# Substitutions in a nanobody against a Nostoc carboxypeptidase regulatory-like domain

Target, a carboxypeptidase regulatory-like domain-containing protein from Nostoc (possibly a single domain of it): MIPLIRSYTRSGVITDTQGQAIAGARVEAIQLDRGTRRFSVTNGAGVYYLEGLPQGKYALKINGKSAGSMKLEESSEAFQELNLQQPSIP

Starting nanobody: QVQLVESGGGLVQAGGSLRLSCAASGSTSSFDFEGWYRQAPGKERELVAAIDIDDGGQYYADSVKGRFTISRDNAKNTVYLQMNSLKPEDTAVYYCAAINFEGDRRYWGQGTQVTVSS

Backbone model:
């Protein structure tokens, strides 16, 4: 029996609170129900690229600060653009 | 060695409230996340809510957002789940969990039953 293994990719631009792209930002996806953690550092255009993401609920962080969440499930697109903004100070 | 002990479950009428507690003991300084998961009969366990130990960031399943609140008392090593506006579909065994990414480890409590009657 071949196990079904789904792998998802998310990519997009990270912007600051003024809407400007942030190069060198560390973007993390942290799977809350398993142990998967993936990260990507934005390039000169502020683009990150996270692949190899299994299904699950994820915490998202930009430079160590919480930046929202996402859910990857069987119906989710295998690749999807996800643009994120660095969170403001609460 | 880590222990997670849940309390606060029980029987409640729909629309009611409960507060679950999870006291952690042992080597707890390495936790990255703590949270609550639930499993209803015949269903897979699902995430309910989680809290980031370092920055307090909170994460919720869509089905409980706006009704449940997770919080943590760092001095007591205790995480809480305040459950308001309870519905019969919230009926499940609720498990406390802690996650240590560096050690690739997950810790689970024994579970506490929450039953919501209509």
């Amino acid at each position: 029996m071949i196990p079904l293994i789904r792998s998802y990719t998310r990519s997009g631009v990270i912007t600051d609170t003024q809407g400007q792209a942030i190069a060198g930002a560390r973007v993390e996806a942290i799977q809350l129900d398993r142990g998967t953690r993936r990260f990507s550092v934005t390039n000169g255009a502020g683009v990150y690229y996270l692949e190899g993401l299994p299904q699950g609920k994820y915490a998202l962080k930009i430079n160590g600060k919480s930046a929202g969440s996402m859910k990857l499930e069987e119906s989710s697109e295998a690749f999807q653009e996800l643009n994120l903004q660095q969170p403001s100070i609460p | 060695q880590v222990q997670l002990v849940e309390s606060g479950g029980g029987l409640v009428q729909a629309g009611g409230s409960l507060r679950l507690s999870c006291a952690a003991s042992g080597s707890t300084s390495s936790f990255d996340f703590e949270g609550w998961y639930r499993q209803a009969p015949g269903k897979e366990r699902e995430l309910v809510a989680a809290i980031d130990i370092d920055d307090g960031g909170q994460y919720y399943a869509d089905s409980v957002k706006g009704r449940f609140t997770i919080s943590r008392d760092n001095a007591k090593n205790t995480v809480y789940l305040q459950m308001n506006s309870l519905k019969p579909e919230d009926t499940a065994v609720y498990y406390c969990a802690a996650i240590n990414f560096e050690g690739d480890r997950r810790y689970w409590g024994q579970g506490t039953q929450v039953t919501v009657s209509s």

The site lay on the target's strand residues Ile30, Gln31, Gly35, Thr36, Arg37, Lys57, Ala59, Lys61, Lys65, Ser66, Gly68, Ser69 and Lys71, and its loop residues Leu32, Asp33, Arg34 and Gly64. Numbering ran sequentially along each chain and followed no antibody scheme.

All structures were computed, and the effect of each substitution was inferred from them rather than measured. Each step was compared with the parent, the best design up to that point. The first parent was the starting nanobody, which had no reliably modelled position on the target.

## 1. Asp52Gln

The Asp52Gln variant's predicted affinity was lower than the parent's. The substitution replaced an acid in the binder's CDR2 with a longer, neutral amide. Neither design docked reliably, so no contact could be blamed.

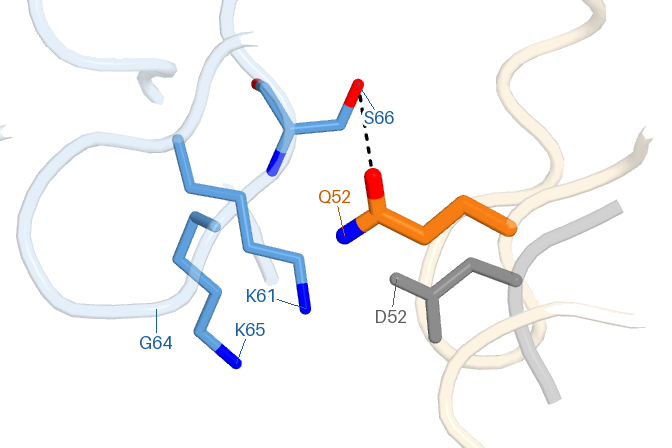
Asp52Gln, with the old side chain in gray, the new one in orange and target Lys61, Gly64, Lys65 and Ser66 in blue. In every panel, a dashed line is a polar contact in that particular model; the text goes by what most predictions agree on, which may be fewer bonds.

## 2. Asp52Lys

I counted Asp52Lys a loss for predicted binding. A positive charge might have been unwelcome at such a lysine-rich site, but the placement remained too uncertain to tell.

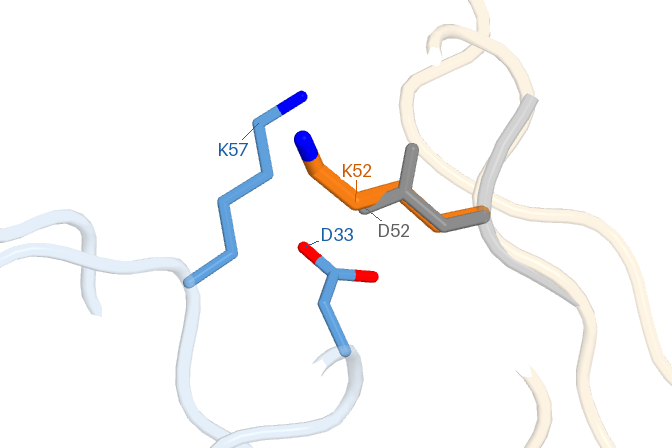
Asp52Lys with target Asp33 and Lys57, the old binder laid onto the new pose.

## 3. Asp55Ser

With Asp55Ser, the binder was modelled to grip the target about as well as before. This CDR2 position lost its charge while staying small and polar. No dependable pose emerged, and the parent was kept.

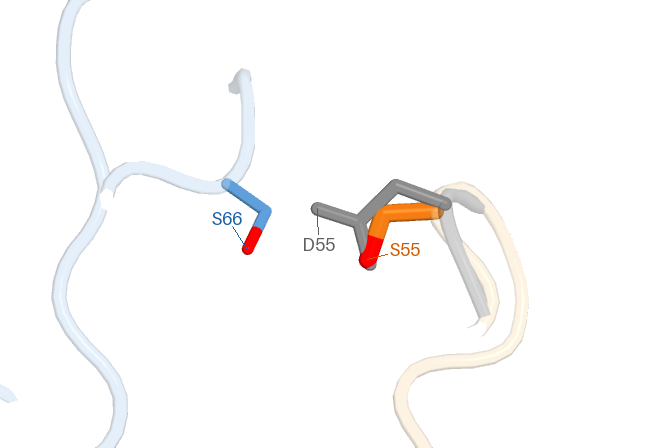
Asp55Ser with target Ser66, the old binder laid onto the new pose.

## 4. Asp52Tyr and Asp104Phe

For Asp52Tyr with Asp104Phe, computed binding deteriorated relative to the parent. Aromatic rings replaced acids in CDR2 and CDR3. The docking stayed unresolved, and the two effects could not be separated.

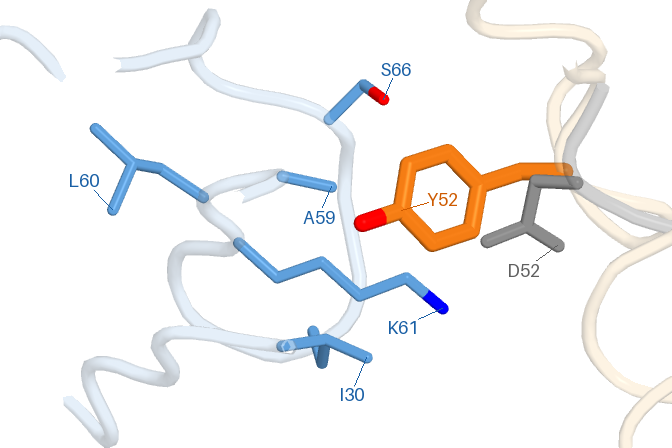
Asp52Tyr with target Ile30, Ala59, Leu60, Lys61 and Ser66.

## 5. Asp52Trp

Asp52Trp weakened predicted binding. The largest side chain did not settle the binder onto the target, so there were no trustworthy contacts to interpret.

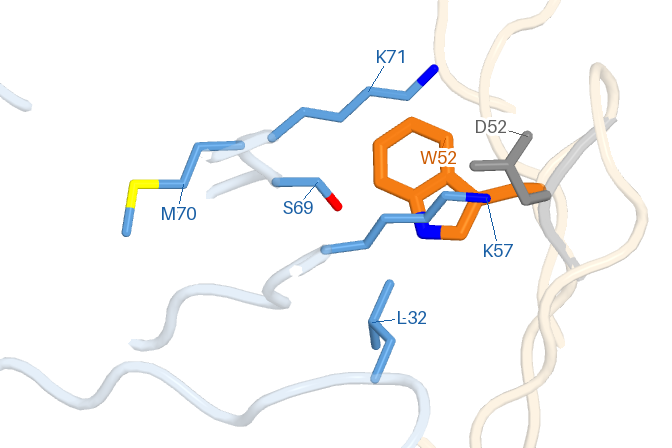
Asp52Trp with target Leu32, Lys57, Ser69, Met70 and Lys71, the old binder laid onto the new pose.

## 6. Asp55Phe

The effect of Asp55Phe was to reduce expected binding. Unlike serine, phenylalanine added bulk and had no side-chain hydrogen-bonding group. Either might have mattered, but the pose was still undefined.

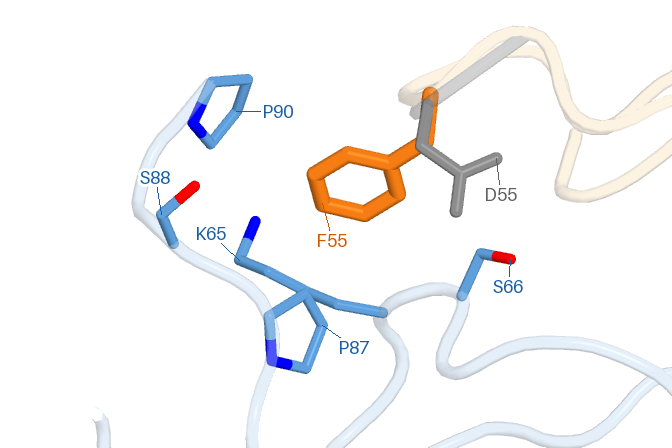
Asp55Phe with target Lys65, Ser66, Pro87, Ser88 and Pro90, the old binder laid onto the new pose.

## 7. Arg106Asn

The Arg106Asn variant's computed affinity fell below the parent's. A long, positive CDR3 side chain became short and neutral. With neither design firmly placed, the cause was unknown.

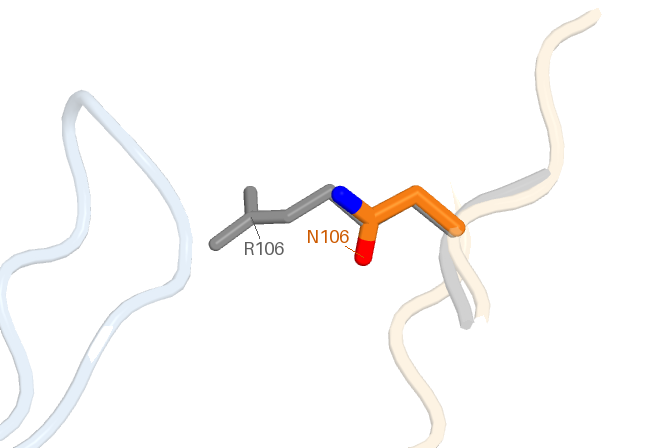
Arg106Asn, the old binder laid onto the new pose, with no target residue close enough to draw.

## 8. Phe33Ile and Tyr59Val

I judged Phe33Ile with Tyr59Val a setback for modelled binding. Rings in CDR1 and CDR2 gave way to smaller, branched side chains. The orientation remained uncertain, and neither substitution could be singled out.

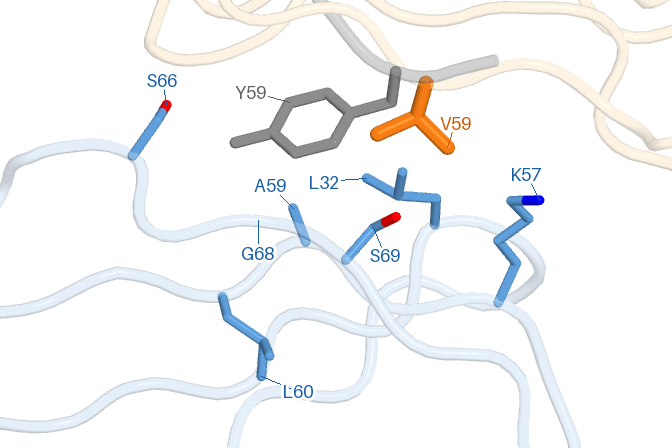
Tyr59Val with target Leu32, Lys57, Ala59, Ser66 and Ser69.

## 9. Asp104Arg

With Asp104Arg, the binder's predicted hold on the target was about the same. Reversing this CDR3 charge produced no credible pose either, and the starting nanobody remained the parent.

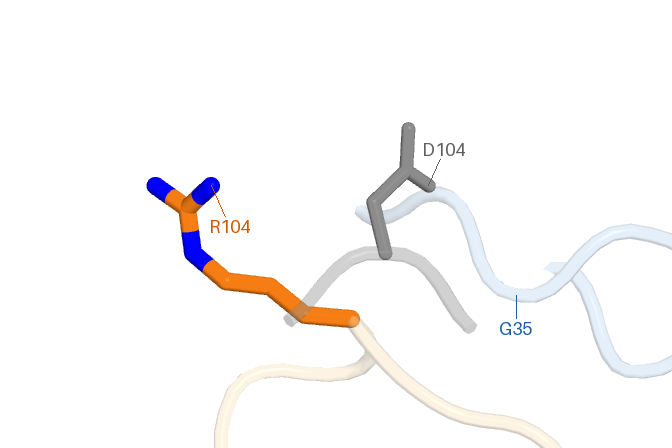
Asp104Arg with target Gly35.

## 10. Asp55Tyr

For Asp55Tyr, predicted binding declined. No reliable contacts were available, but tyrosine had now fared like phenylalanine despite its hydroxyl. Since serine was tolerated, bulk seemed the likelier problem.

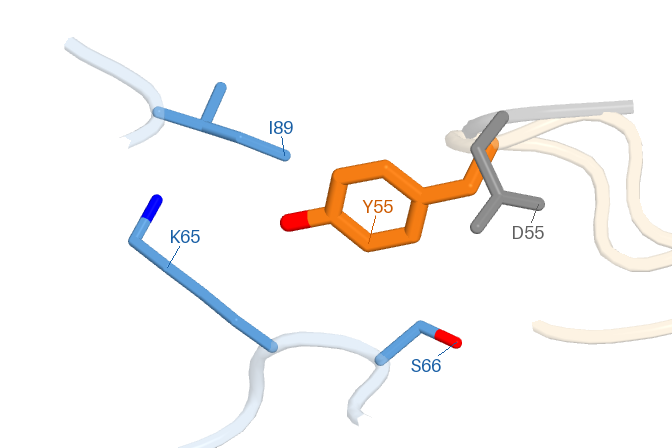
Asp55Tyr with target Lys65, Ser66 and Ile89, the old binder laid onto the new pose.

## 11. Phe33Tyr and Gly57Ala

Together, Phe33Tyr and Gly57Ala strengthened predicted binding, and both were carried forward. For the first time the binder took up a well-defined position. Its Tyr33, in CDR1, rested on target Ile30, Leu32 and Ala59, a nonpolar patch suited to an aromatic ring. Its Ala57, in CDR2, only grazed target Ser66.

Alanine allows the backbone less freedom than glycine, so it might have steadied CDR2 while making little contact itself. The gain could not be assigned to either substitution alone.

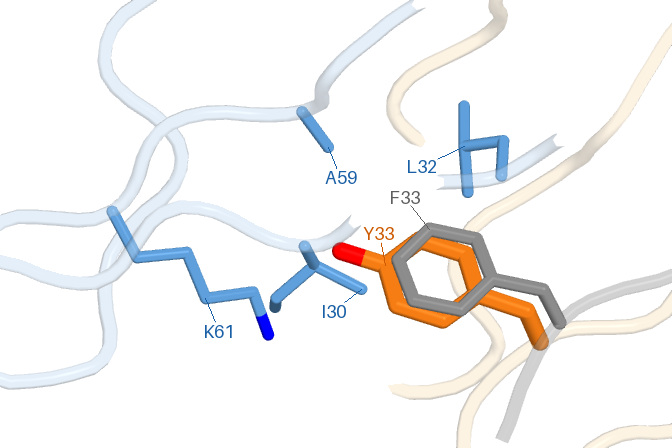
Phe33Tyr with target Ile30, Leu32, Ala59 and Lys61.

## 12. Asp55Glu

What Asp55Glu did was lower computed binding, and it was dropped. Binder Asp55 had hydrogen-bonded to both the backbone and the side chain of target Ser66. Glutamate kept those bonds and also leaned on target Lys65, but binder Tyr59 lost its own hydrogen bond to Ser66.

The charge was unchanged, so the extra length may have shifted CDR2. That reading fitted the earlier steps, in which serine was tolerated at position 55 and the larger rings were not.

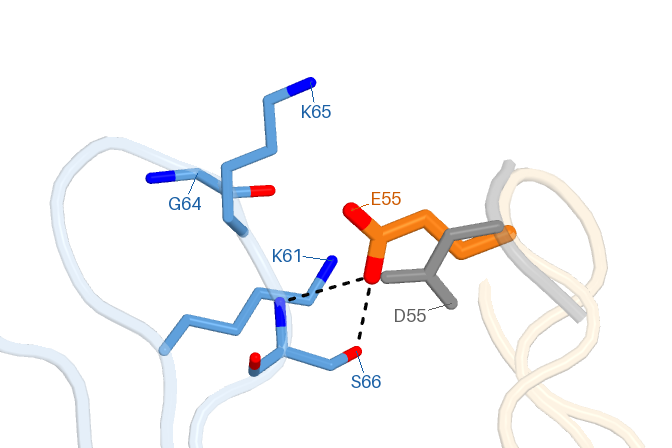
Asp55Glu with target Lys61, Gly64, Lys65 and Ser66.

## 13. Phe101Leu

The Phe101Leu variant's predicted affinity was higher, and it became the parent. In CDR3, Phe101 had lain against target Ile30, Gly35 and Arg37, whereas leucine kept only Ile30 and Arg37. Hydrogen bonds from binder Tyr59 to target Ser66 and from binder Arg106 to the backbone of target Asp33 also disappeared.

These losses did not explain the improvement, although leucine may have fitted more easily between isoleucine and the hydrocarbon stem of arginine. The result also suggested that the lost Tyr59 bond was not the whole explanation for step 12.

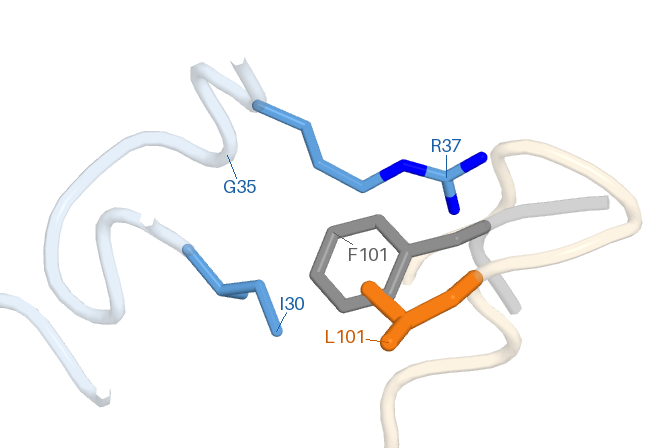
Phe101Leu with target Ile30, Gly35 and Arg37.

## 14. Tyr33Phe and Tyr59His

I rated Tyr33Phe with Tyr59His roughly neutral for predicted binding, and neither was kept. Binder Phe33 covered target Ile30, Leu32 and Ala59 just as tyrosine had. Binder His59 retained Tyr59's contacts with target Leu32 and Ala59 but no longer reached Ser69. Meanwhile, the backbone of binder Tyr60 gained a hydrogen bond to target Lys57.

In this parent the rings appeared to matter more than their hydroxyls, though opposing effects could have cancelled.

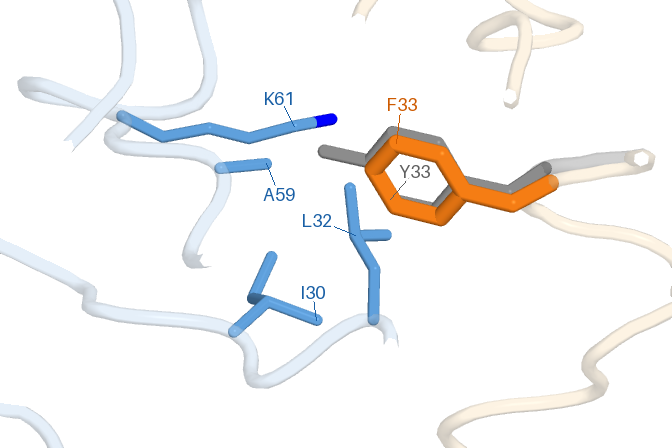
Tyr33Phe with target Ile30, Leu32, Ala59 and Lys61.

## 15. Ala50Tyr and Asp52Leu

With Ala50Tyr and Asp52Leu, the binder was predicted to grip the target far less well, and the pair was discarded. In the parent's CDR2, Ala50 had just brushed target Leu32, while Asp52 formed a salt bridge with target Lys61 and a hydrogen bond with Ser66. The variant could no longer be placed reliably.

Tyrosine might have crowded Leu32, or the branched leucine might have fitted poorly beside Lys61. The pairing left both explanations open.

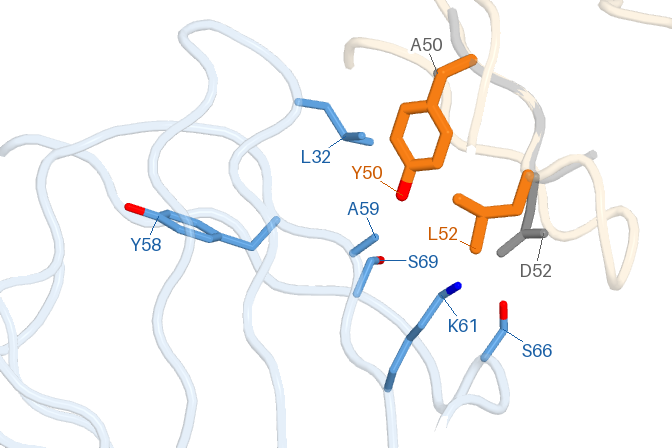
Asp52Leu and Ala50Tyr with target Leu32, Ala59, Lys61 and Ser66, the variant laid onto the earlier design's pose.

## 16. Tyr33Trp

For Tyr33Trp, modelled binding deteriorated sharply, and the parent stood. Binder Tyr33 had sat on target Ile30, Leu32 and Ala59, but with tryptophan the defined pose vanished. The patch had accommodated both tyrosine and phenylalanine, so the double ring was probably too large or the wrong shape.

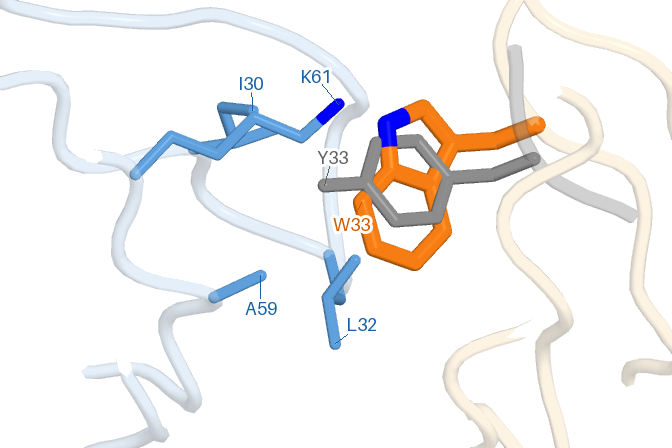
Tyr33Trp with target Ile30, Leu32, Ala59 and Lys61.

## 17. Asp52Met

Asp52Met greatly strengthened predicted binding and was carried forward. Binder position 52 gave up its salt bridge to target Lys61 and its hydrogen bond to Ser66, and methionine lay against Lys61 instead. Binder Asp54 took over the salt bridge.

Nearby, binder Ala50 closed onto target Leu32. Binder Tyr33 lost contact with target Ala59 but gained a hydrogen bond to the Leu32 backbone, while binder Arg106 lost its bond to that backbone.

A lysine offers a hydrocarbon stem as well as a charged tip, and Met52 and Asp54 appeared to serve one each. Being nonpolar, flexible and unbranched might have set methionine apart from the polar glutamine and lysine, the bulky rings and the branched leucine. The comparison was imperfect, since those had been tried in the starting design or alongside a second substitution.

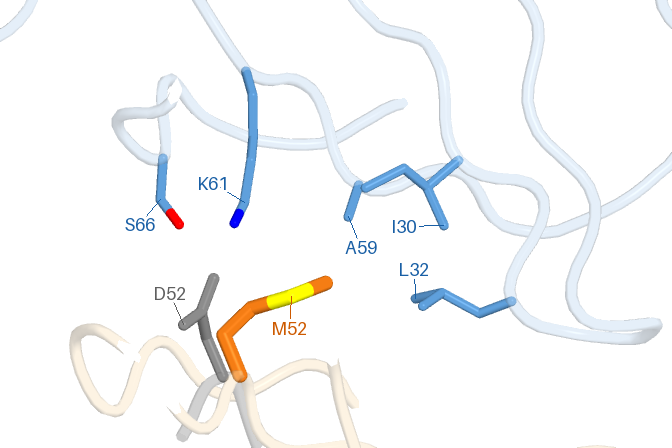
Asp52Met with target Ile30, Leu32, Ala59, Lys61 and Ser66.

## 18. Ile99Leu

The effect of Ile99Leu was a large drop in expected binding, and it was not kept. In CDR3, Ile99 had sat snugly on target Gly35, which leucine hardly reached. Binder Leu101 lost its contacts with target Thr36 and Arg37. Binder Arg106 lost a hydrogen bond to the Gly35 backbone and came to rest on target Arg34.

The two isomers differ in where they branch. Isoleucine's branch next to the backbone probably helped fill the space over glycine and hold CDR3 in place.

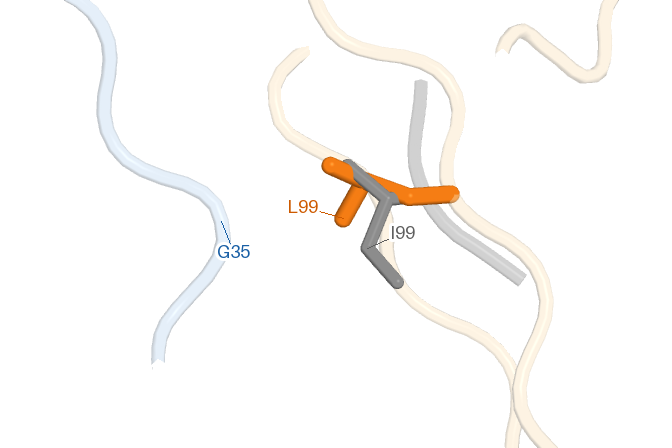
Ile99Leu with target Gly35.

## The resulting design

The best design came from step 17 and carried Phe33Tyr, Asp52Met, Gly57Ala and Phe101Leu. It had a well-defined modelled interface and was predicted to bind far better than the starting nanobody.

Final sequence: QVQLVESGGGLVQAGGSLRLSCAASGSTSSFDYEGWYRQAPGKERELVAAIMIDDGAQYYADSVKGRFTISRDNAKNTVYLQMNSLKPEDTAVYYCAAINLEGDRRYWGQGTQVTVSS

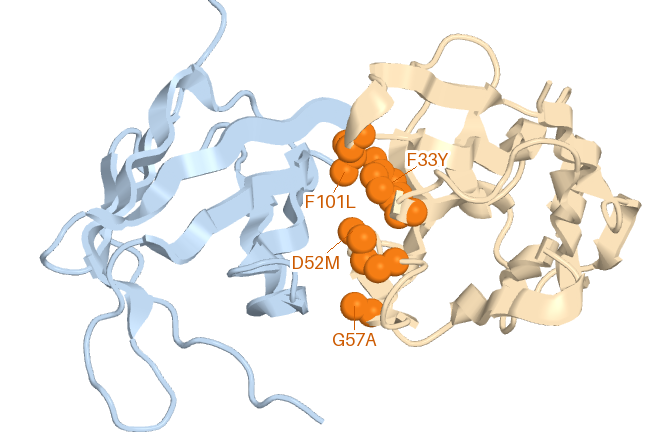
The whole final complex, with the target in pale blue, the binder in pale orange and the side chains that differ from the start as orange spheres.

## What the predictions favored at this target

The models centred on covering target Ile30, Leu32 and Ala59. Binder Tyr33, Leu47, Ala50 and Tyr59 surrounded Leu32, while Tyr33 and framework Tyr37 hydrogen-bonded to its backbone. Position 33 favored a single aromatic ring, and Tyr59 tolerated histidine in the one pairing tried. Ala57 had arrived with Tyr33, so its own contribution remained unknown.

Around target Lys61 and Ser66, the predictions favored flexible, nonpolar Met52 with acidic Asp54 beside it and a short polar residue at binder position 55. In CDR3 they favored Ile99 over target Gly35, and Leu101 against target Ile30, Thr36 and Arg37. Binder Arg106 hydrogen-bonded to the Gly35 backbone.

Binder Asp62 and Glu102 formed salt bridges with target Lys71 and Arg37, respectively, while binder Lys65 sat near the like charge of target Lys57. None of those three binder positions was varied.

The predictions disfavored tryptophan at binder position 33, leucine at 99, the combination of Tyr50 with Leu52, and longer or bulkier side chains at 55. In the starting design, they also went against glutamine, lysine or tryptophan at 52 and asparagine at 106.